Student: The target is an Imm40 family immunity protein from Listeria: MGVNEVAWHYSDVAQVINILTRNGYIILGGDVYQLLNNSIEVTYDNWYFNTEDNEEGIRLSEEKTKDYIESYYERFGENFIYSIVYKKI

The starting minibinder is: PKKIIVKLSEEEKKKPILTRALFGKVDNKFEKLKKEGKLTKEKAEKLIEKVEEGMEEILGDLPPPSTGKDLIKKMRNWIKEN

Computed backbone of the complex, before any changes:
């Protein structure tokens, strides 16, 4: 029937990122979706980060993720939401 | 933080996975060759072709994502400057 994904608005996503990285998760990437009046559309925009599974990798993946989302927000505005792909190390 | 639920078809889930893998692989190779001093204009152009062909194969008639366009632009800018 389909797949449900969880995503967050720009104003919430920084807190989600901090929670993940504080708990030992590396962020592998994520996807961007567009909020419309009564729907959510796939943009097919995403980011990817490949790094080593260690503390430095956690820090670098956090930095890359924050930079991507901040840049996306600056370029395209507030009507987007972000899902996060992550794993525990 | 407030969760928002996104309902996706199987294709809507699968296609971003594929494009993310494509873009990451090409970007990593471009940056590695550049760092090692092995990047040439010919190699950069082949990497651009790989992104363009991969996006067409994965997305078909869907508009090309900004992530892919930005990667191509980055590589084209390198070609102009070198």
């Amino acid at each position: 029937m389909g797949v449900n994904e969880v995503a967050w608005h720009y104003s919430d996503v920084a807190q989600v990122i901090n929670i993940l990285t504080r708990n030992g998760y590396i962020i592998l990437g994520g996807d961007v979706y567009q909020l419309l009046n009564n729907s959510i559309e796939v943009t097919y925009d995403n980011w990817y980060f490949n790094t080593e599974d260690n503390e430095e990798g956690i820090r670098l993946s956090e930095e890359k993720t924050k930079d991507y989302i901040e840049s996306y927000y600056e370029r395209f505005g507030e009507n987007f939401i972000y899902s996060i792909v992550y794993k525990k190390i | 933080p407030k969760k928002i639920i996104v309902k996706l078809s199987e294709e809507e889930k699968k296609k971003p996975i594929l494009t993310r893998a494509l873009f990451g692989k090409v970007d990593n190779k471009f940056e590695k060759l550049k760092k090692e001093g092995k990047l040439t204009k010919e190699k950069a152009e082949k990497l651009i072709e790989k992104v363009e062909e991969g996006m067409e194969e994965i997305l078909g008639d869907l508009p090309p994502p900004s992530t892919g366009k930005d990667l191509i632009k980055k590589m084209r800018n390198w070609i102009k400057e070198n």

Tutor: Every structure and outcome here is computed, and none has experimental support.

Student: What does L8V do? Binder Leu8 pairs its backbone with target Val3 and rests against Glu5 and Tyr33.

Tutor: Predicted binding is reduced, so the starting design remains the parent sequence. Valine keeps the pairing and Tyr33 but loses Glu5, probably because it is shorter.

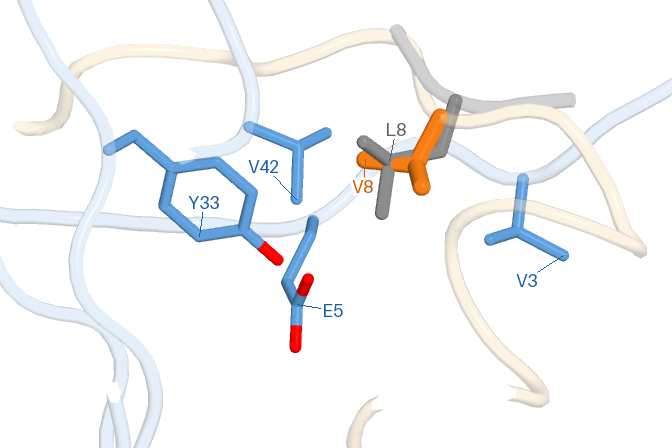
L8V near target Val3, Glu5 and Tyr33, with the old side chain gray, the new one orange and target residues blue. Only one of the repeated predictions is pictured each time, with dashes for its possible hydrogen bonds; the text goes by what most predictions agree on, which may be fewer bonds.

Student: And G24S with S66N, on separate helices? Binder Gly24 grazes target Tyr48, while Ser66 hydrogen-bonds to target Asp45 and touches Phe76.

Tutor: This design is far superior by the score and becomes the parent sequence. Ser24 sits against target Tyr48, which binder Phe23 and Asp27 now also engage. Asn66 keeps serine's contacts and nestles against target Asp45. Fuller coverage may explain the gain, but neither change can be credited alone.

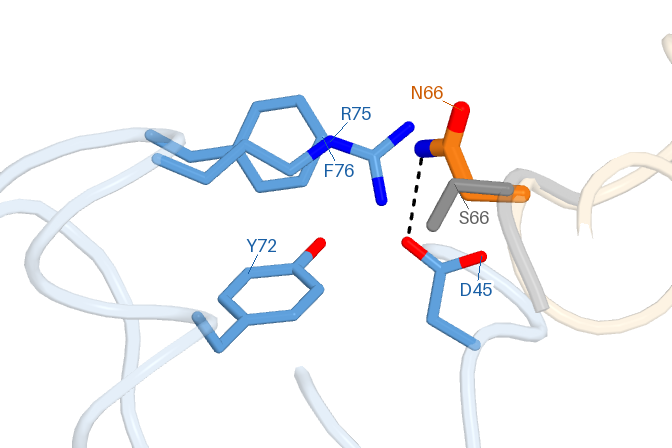
S66N beside target Asp45, Tyr72, Arg75 and Phe76.

Student: What about K2Y? Binder Lys2, in a loop, only brushes target Ala7, Trp8 and Asp12.

Tutor: Predicted binding is essentially unchanged, and the change is dropped. Tyrosine is just as loosely engaged, so this side chain seems to matter little.

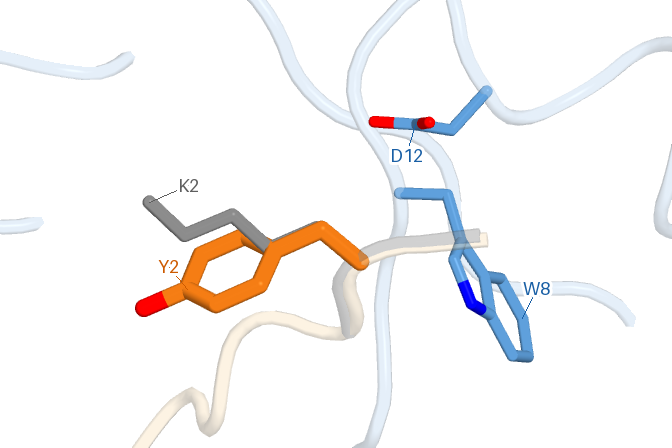
K2Y near target Trp8 and Asp12.

Student: How does R20L fare? Arg20, on the binder's first helix, forms a salt bridge with target Asp31 and lies against Asn46 and Tyr48.

Tutor: The modelled interaction gets much weaker, so arginine stays. Leucine still touches Asn46 and Tyr48, but the bridge is gone. A nonpolar side chain may be a poor neighbour for charged Asp31.

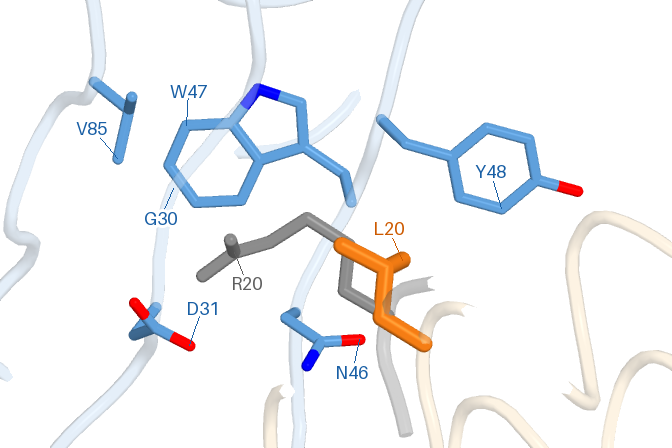
R20L among target Asp31, Asn46 and Tyr48.

Student: And I4V? Ile4, in the binder's strand, shares a backbone hydrogen bond with target Ala7 and contacts Ile81.

Tutor: It is expected neither to help nor to hurt, and the parent sequence stands. Valine preserves both contacts, and the backbone of binder Lys2 gains a hydrogen bond to target Asp12.

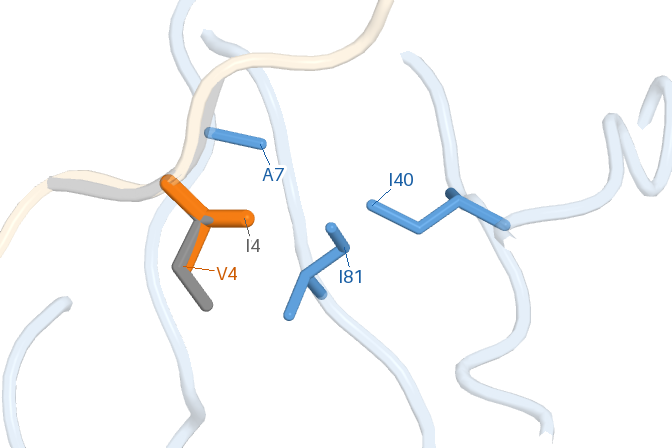
I4V beside target Ala7, Ile40 and Ile81.

Student: In the first helix, binder Lys15 leans on target Tyr44. What comes of K15H?

Tutor: Predicted binding is sharply reduced, so lysine remains. Histidine also touches Tyr44, leaving no obvious explanation in the contacts. Lysine's flexible, positively charged chain may suit the aromatic ring better.

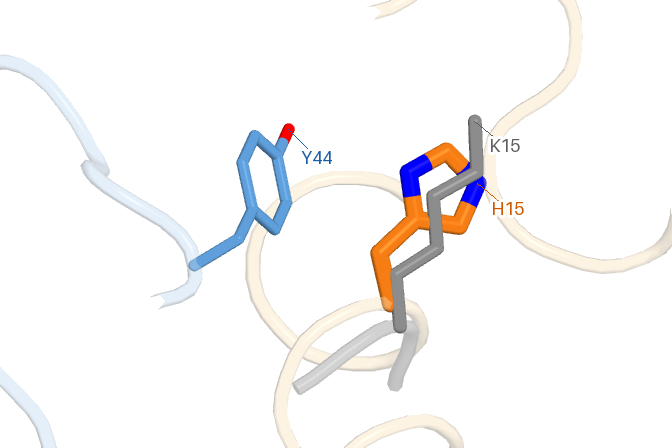
K15H next to target Tyr44.

Student: What if R20K puts lysine where arginine meets target Asp31, Asn46 and Tyr48?

Tutor: That design is inferior by the score and is set aside. Lysine retains these contacts, salt bridge included, so charge alone appears insufficient. Elsewhere, binder Lys13 loses its bridge to target Glu5, and binder Leu8 no longer rests against target Val3.

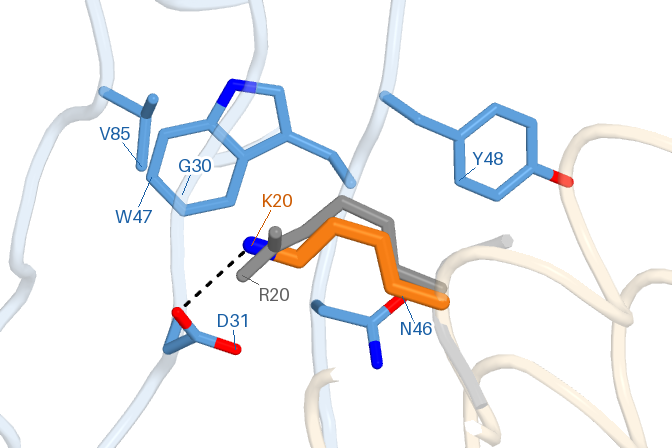
R20K with target Asp31, Asn46 and Tyr48.

Student: Binder Ile5, in the strand, touches target Asn4. Does I5V matter?

Tutor: The modelled interaction holds about steady, and isoleucine stays. Valine reaches Asn4 too, so the extra carbon seems dispensable.

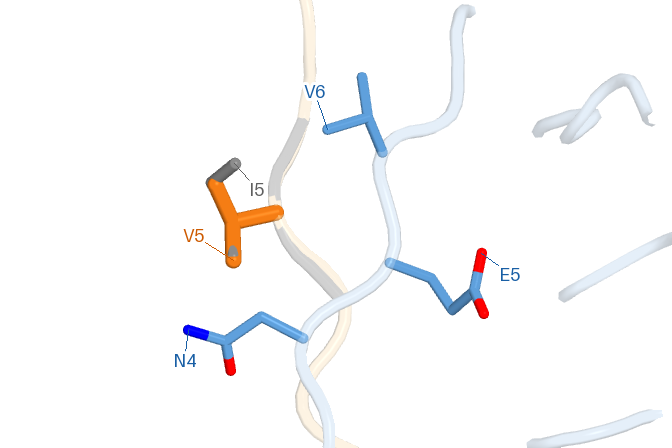
I5V beside target Asn4, Glu5 and Val6.

Student: How about E10V with K13M, in the first helix? Binder Glu10 skims target Gly2, while Lys13 touches target Val3 and forms a salt bridge with Glu5.

Tutor: Together they leave predicted binding about the same and are not kept. Val10 only grazes target Met1 and Gly2. Met13 holds on to Val3 without the bridge, which may therefore be optional, though the changes could offset each other.

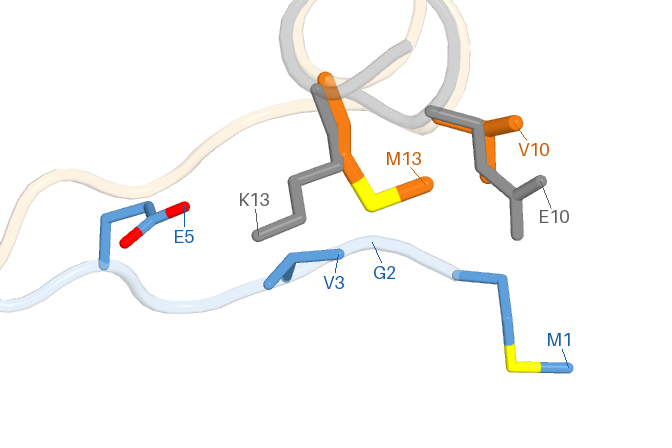
E10V and K13M near target Met1, Gly2, Val3 and Glu5.

Student: And P16V? Pro16, in the same binder helix, sits against target Tyr44.

Tutor: The modelled interaction gets stronger, making this the parent sequence. Valine also contacts Tyr44, so no new partner accounts for the gain. It may fit the ring better, or steady the helix by supplying the backbone NH that proline lacks.

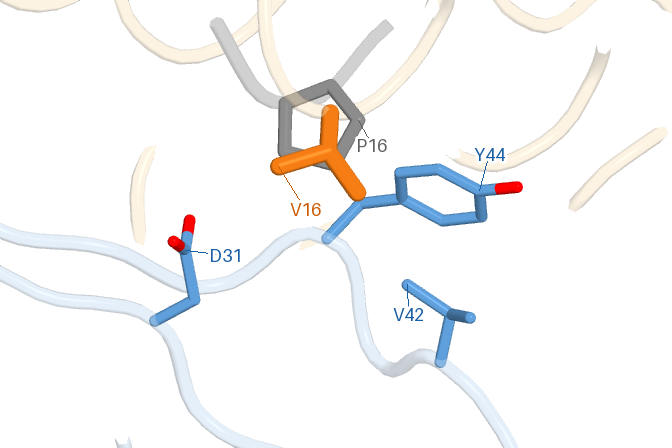
P16V near target Asp31, Val42 and Tyr44.

Student: What does I5Y do to the binder strand's contact with target Asn4?

Tutor: Predicted binding is effectively unchanged, so the parent sequence stays. Tyrosine trades Asn4 for target Val6, suggesting that this position accepts quite different sizes.

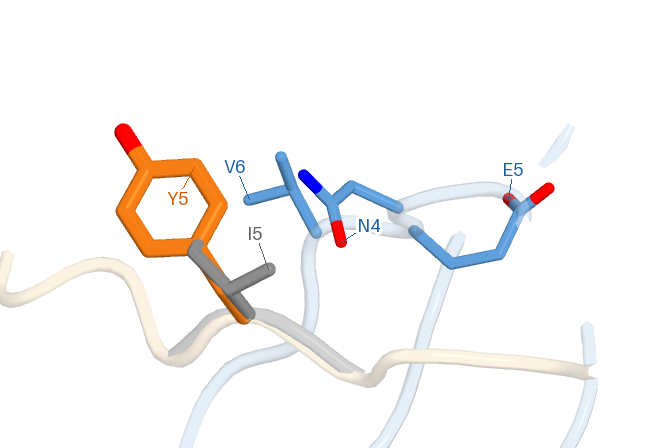
I5Y alongside target Asn4, Glu5 and Val6.

Student: What about R20Q? In this parent sequence, Arg20 bridges to target Asp31 and touches Asn46.

Tutor: The design is about level by the score, and arginine is retained. Glutamine keeps Asn46 without the salt bridge, so that bridge is apparently not essential here. Perhaps a polar, flat end group, shared by arginine and glutamine, suits the site.

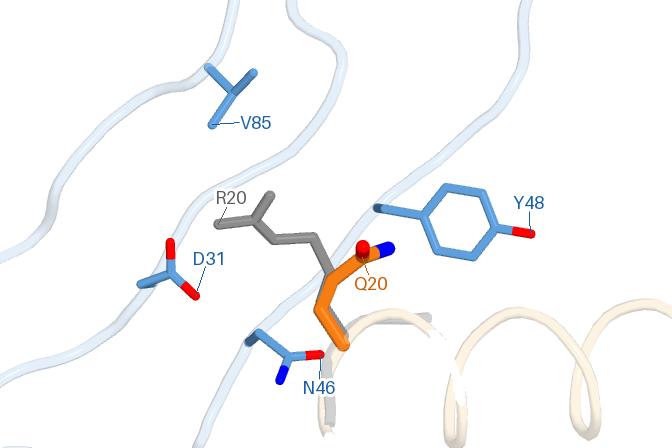
R20Q among target Asp31, Asn46 and Tyr48.

Student: Suppose I4V is made with binder Val16 present. Ile4 still meets target Ala7 and Ile81.

Tutor: Now it is expected to help, and it joins the parent sequence. Val4 keeps the same partners, while binder Val16 gains contact with target Asp31. The smaller side chain may let the binder settle differently, a benefit that seems to depend on the surrounding sequence.

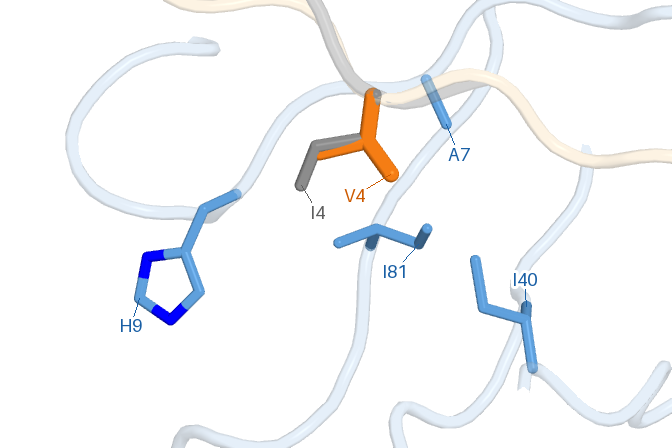
I4V near target Ala7, His9, Ile40 and Ile81.

Student: And E10A with L62N? Binder Glu10 now touches target Met1 and hydrogen-bonds to its backbone, while Leu62, in a binder loop, lies against target Tyr44.

Tutor: This design is far inferior by the score, and both changes are discarded. Ala10 hardly reaches the target, and Asn62 makes no lasting contact. Binder Pro65 also leaves target Tyr44, as binder Pro64 moves onto it. The lost hydrogen bond, the disturbed nonpolar cover on Tyr44, or both could be responsible.

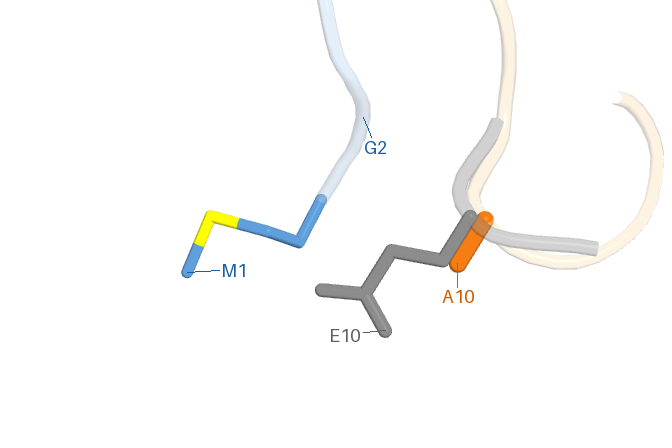
E10A beside target Met1 and Gly2.

Student: Lys3, just before the binder's strand, rests on target Val6 and Trp8. How does K3R do?

Tutor: It is expected to hurt, so lysine stays. Arginine keeps both partners, but binder Arg20 and Phe23 lose target Tyr48, and binder Val16 loses target Asp31. The bulkier tip may shift the binder as a whole.

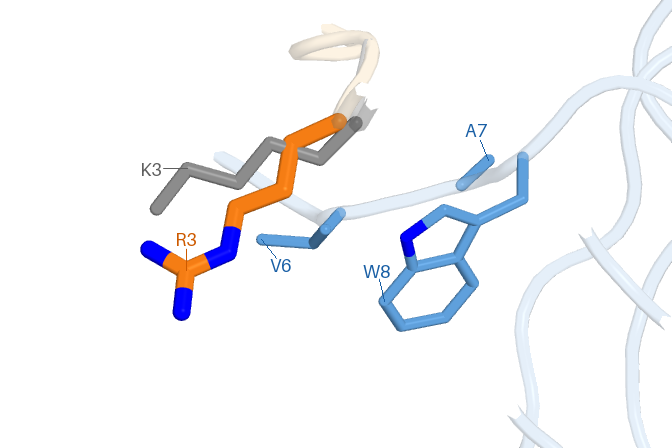
K3R against target Val6, Ala7 and Trp8.

Student: What does R20L do in this parent sequence, where Arg20 bridges to target Asp31 and contacts Asn46 and Tyr48?

Tutor: Predicted binding is greatly reduced, and the change is rejected. The binder cannot be placed reliably, so no new contacts can be described. This again suggests that the site disfavors a nonpolar residue.

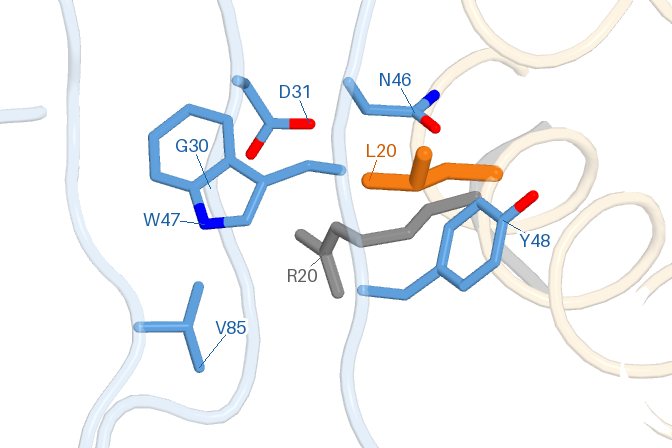
R20L laid onto the earlier design's pose, near target Asp31, Asn46 and Tyr48.

Student: And K15I, where binder lysine lies against target Tyr44?

Tutor: The modelled interaction becomes far weaker, and lysine is kept. Isoleucine touches Tyr44, but binder Leu8 switches its backbone bonding from target Val3 to Glu5, and binder Ile5 loses target Asn4. As with histidine, merely touching the ring seems not to replace lysine's reach or charge.

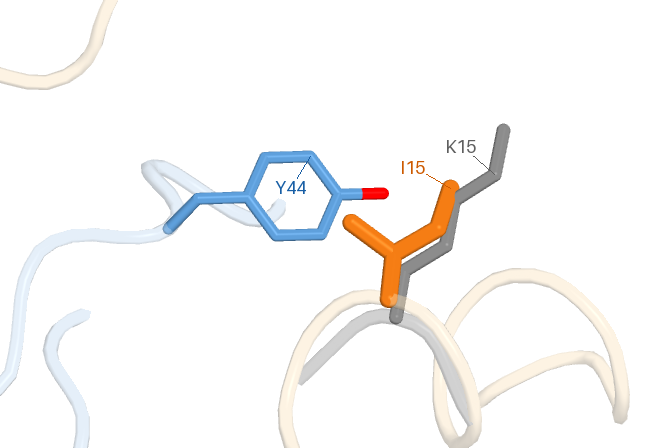
K15I beside target Tyr44.

Student: Which design is best overall?

Tutor: The one carrying I4V, P16V, G24S and S66N, which is far superior to the start by the score: PKKVIVKLSEEEKKKVILTRALFSKVDNKFEKLKKEGKLTKEKAEKLIEKVEEGMEEILGDLPPPNTGKDLIKKMRNWIKEN

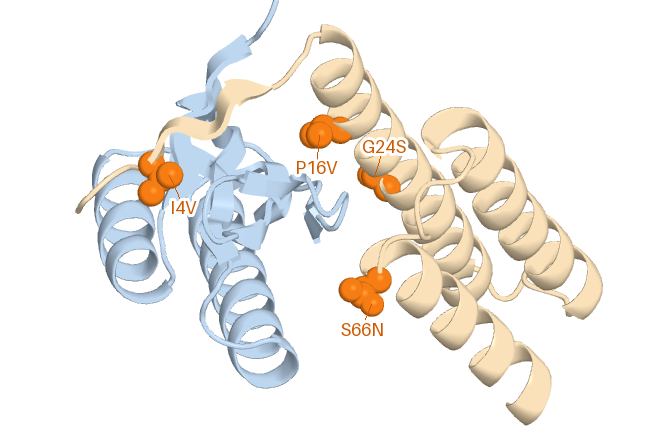
The final complex, with the target pale blue, the binder pale orange and side chains that differ from the start as orange spheres.

Student: So what does this target want from a binder?

Tutor: The predictions favor a strand whose backbone pairs with target Val3, Glu5 and Ala7, using nonpolar binder Val4, Val6 and Leu8 to cover target Tyr33, Ile40 and Ile81. They favor surrounding target Tyr44 with binder Lys15 and the nonpolar Val16, Leu59, Leu62 and Pro65.

Binder position 20, beside target Asp31, does best with arginine, or glutamine in the one setting tried. Binder Ser24 and Asn66 are favored together: the first joins Phe23 and Asp27 at target Tyr48, and the second joins Thr67 in hydrogen-bonding to target Asp45.

Binder positions 2 and 5 look tolerant. The predictions argue against leucine or lysine at 20, histidine or isoleucine at 15, valine at 8, arginine at 3, and E10A combined with L62N.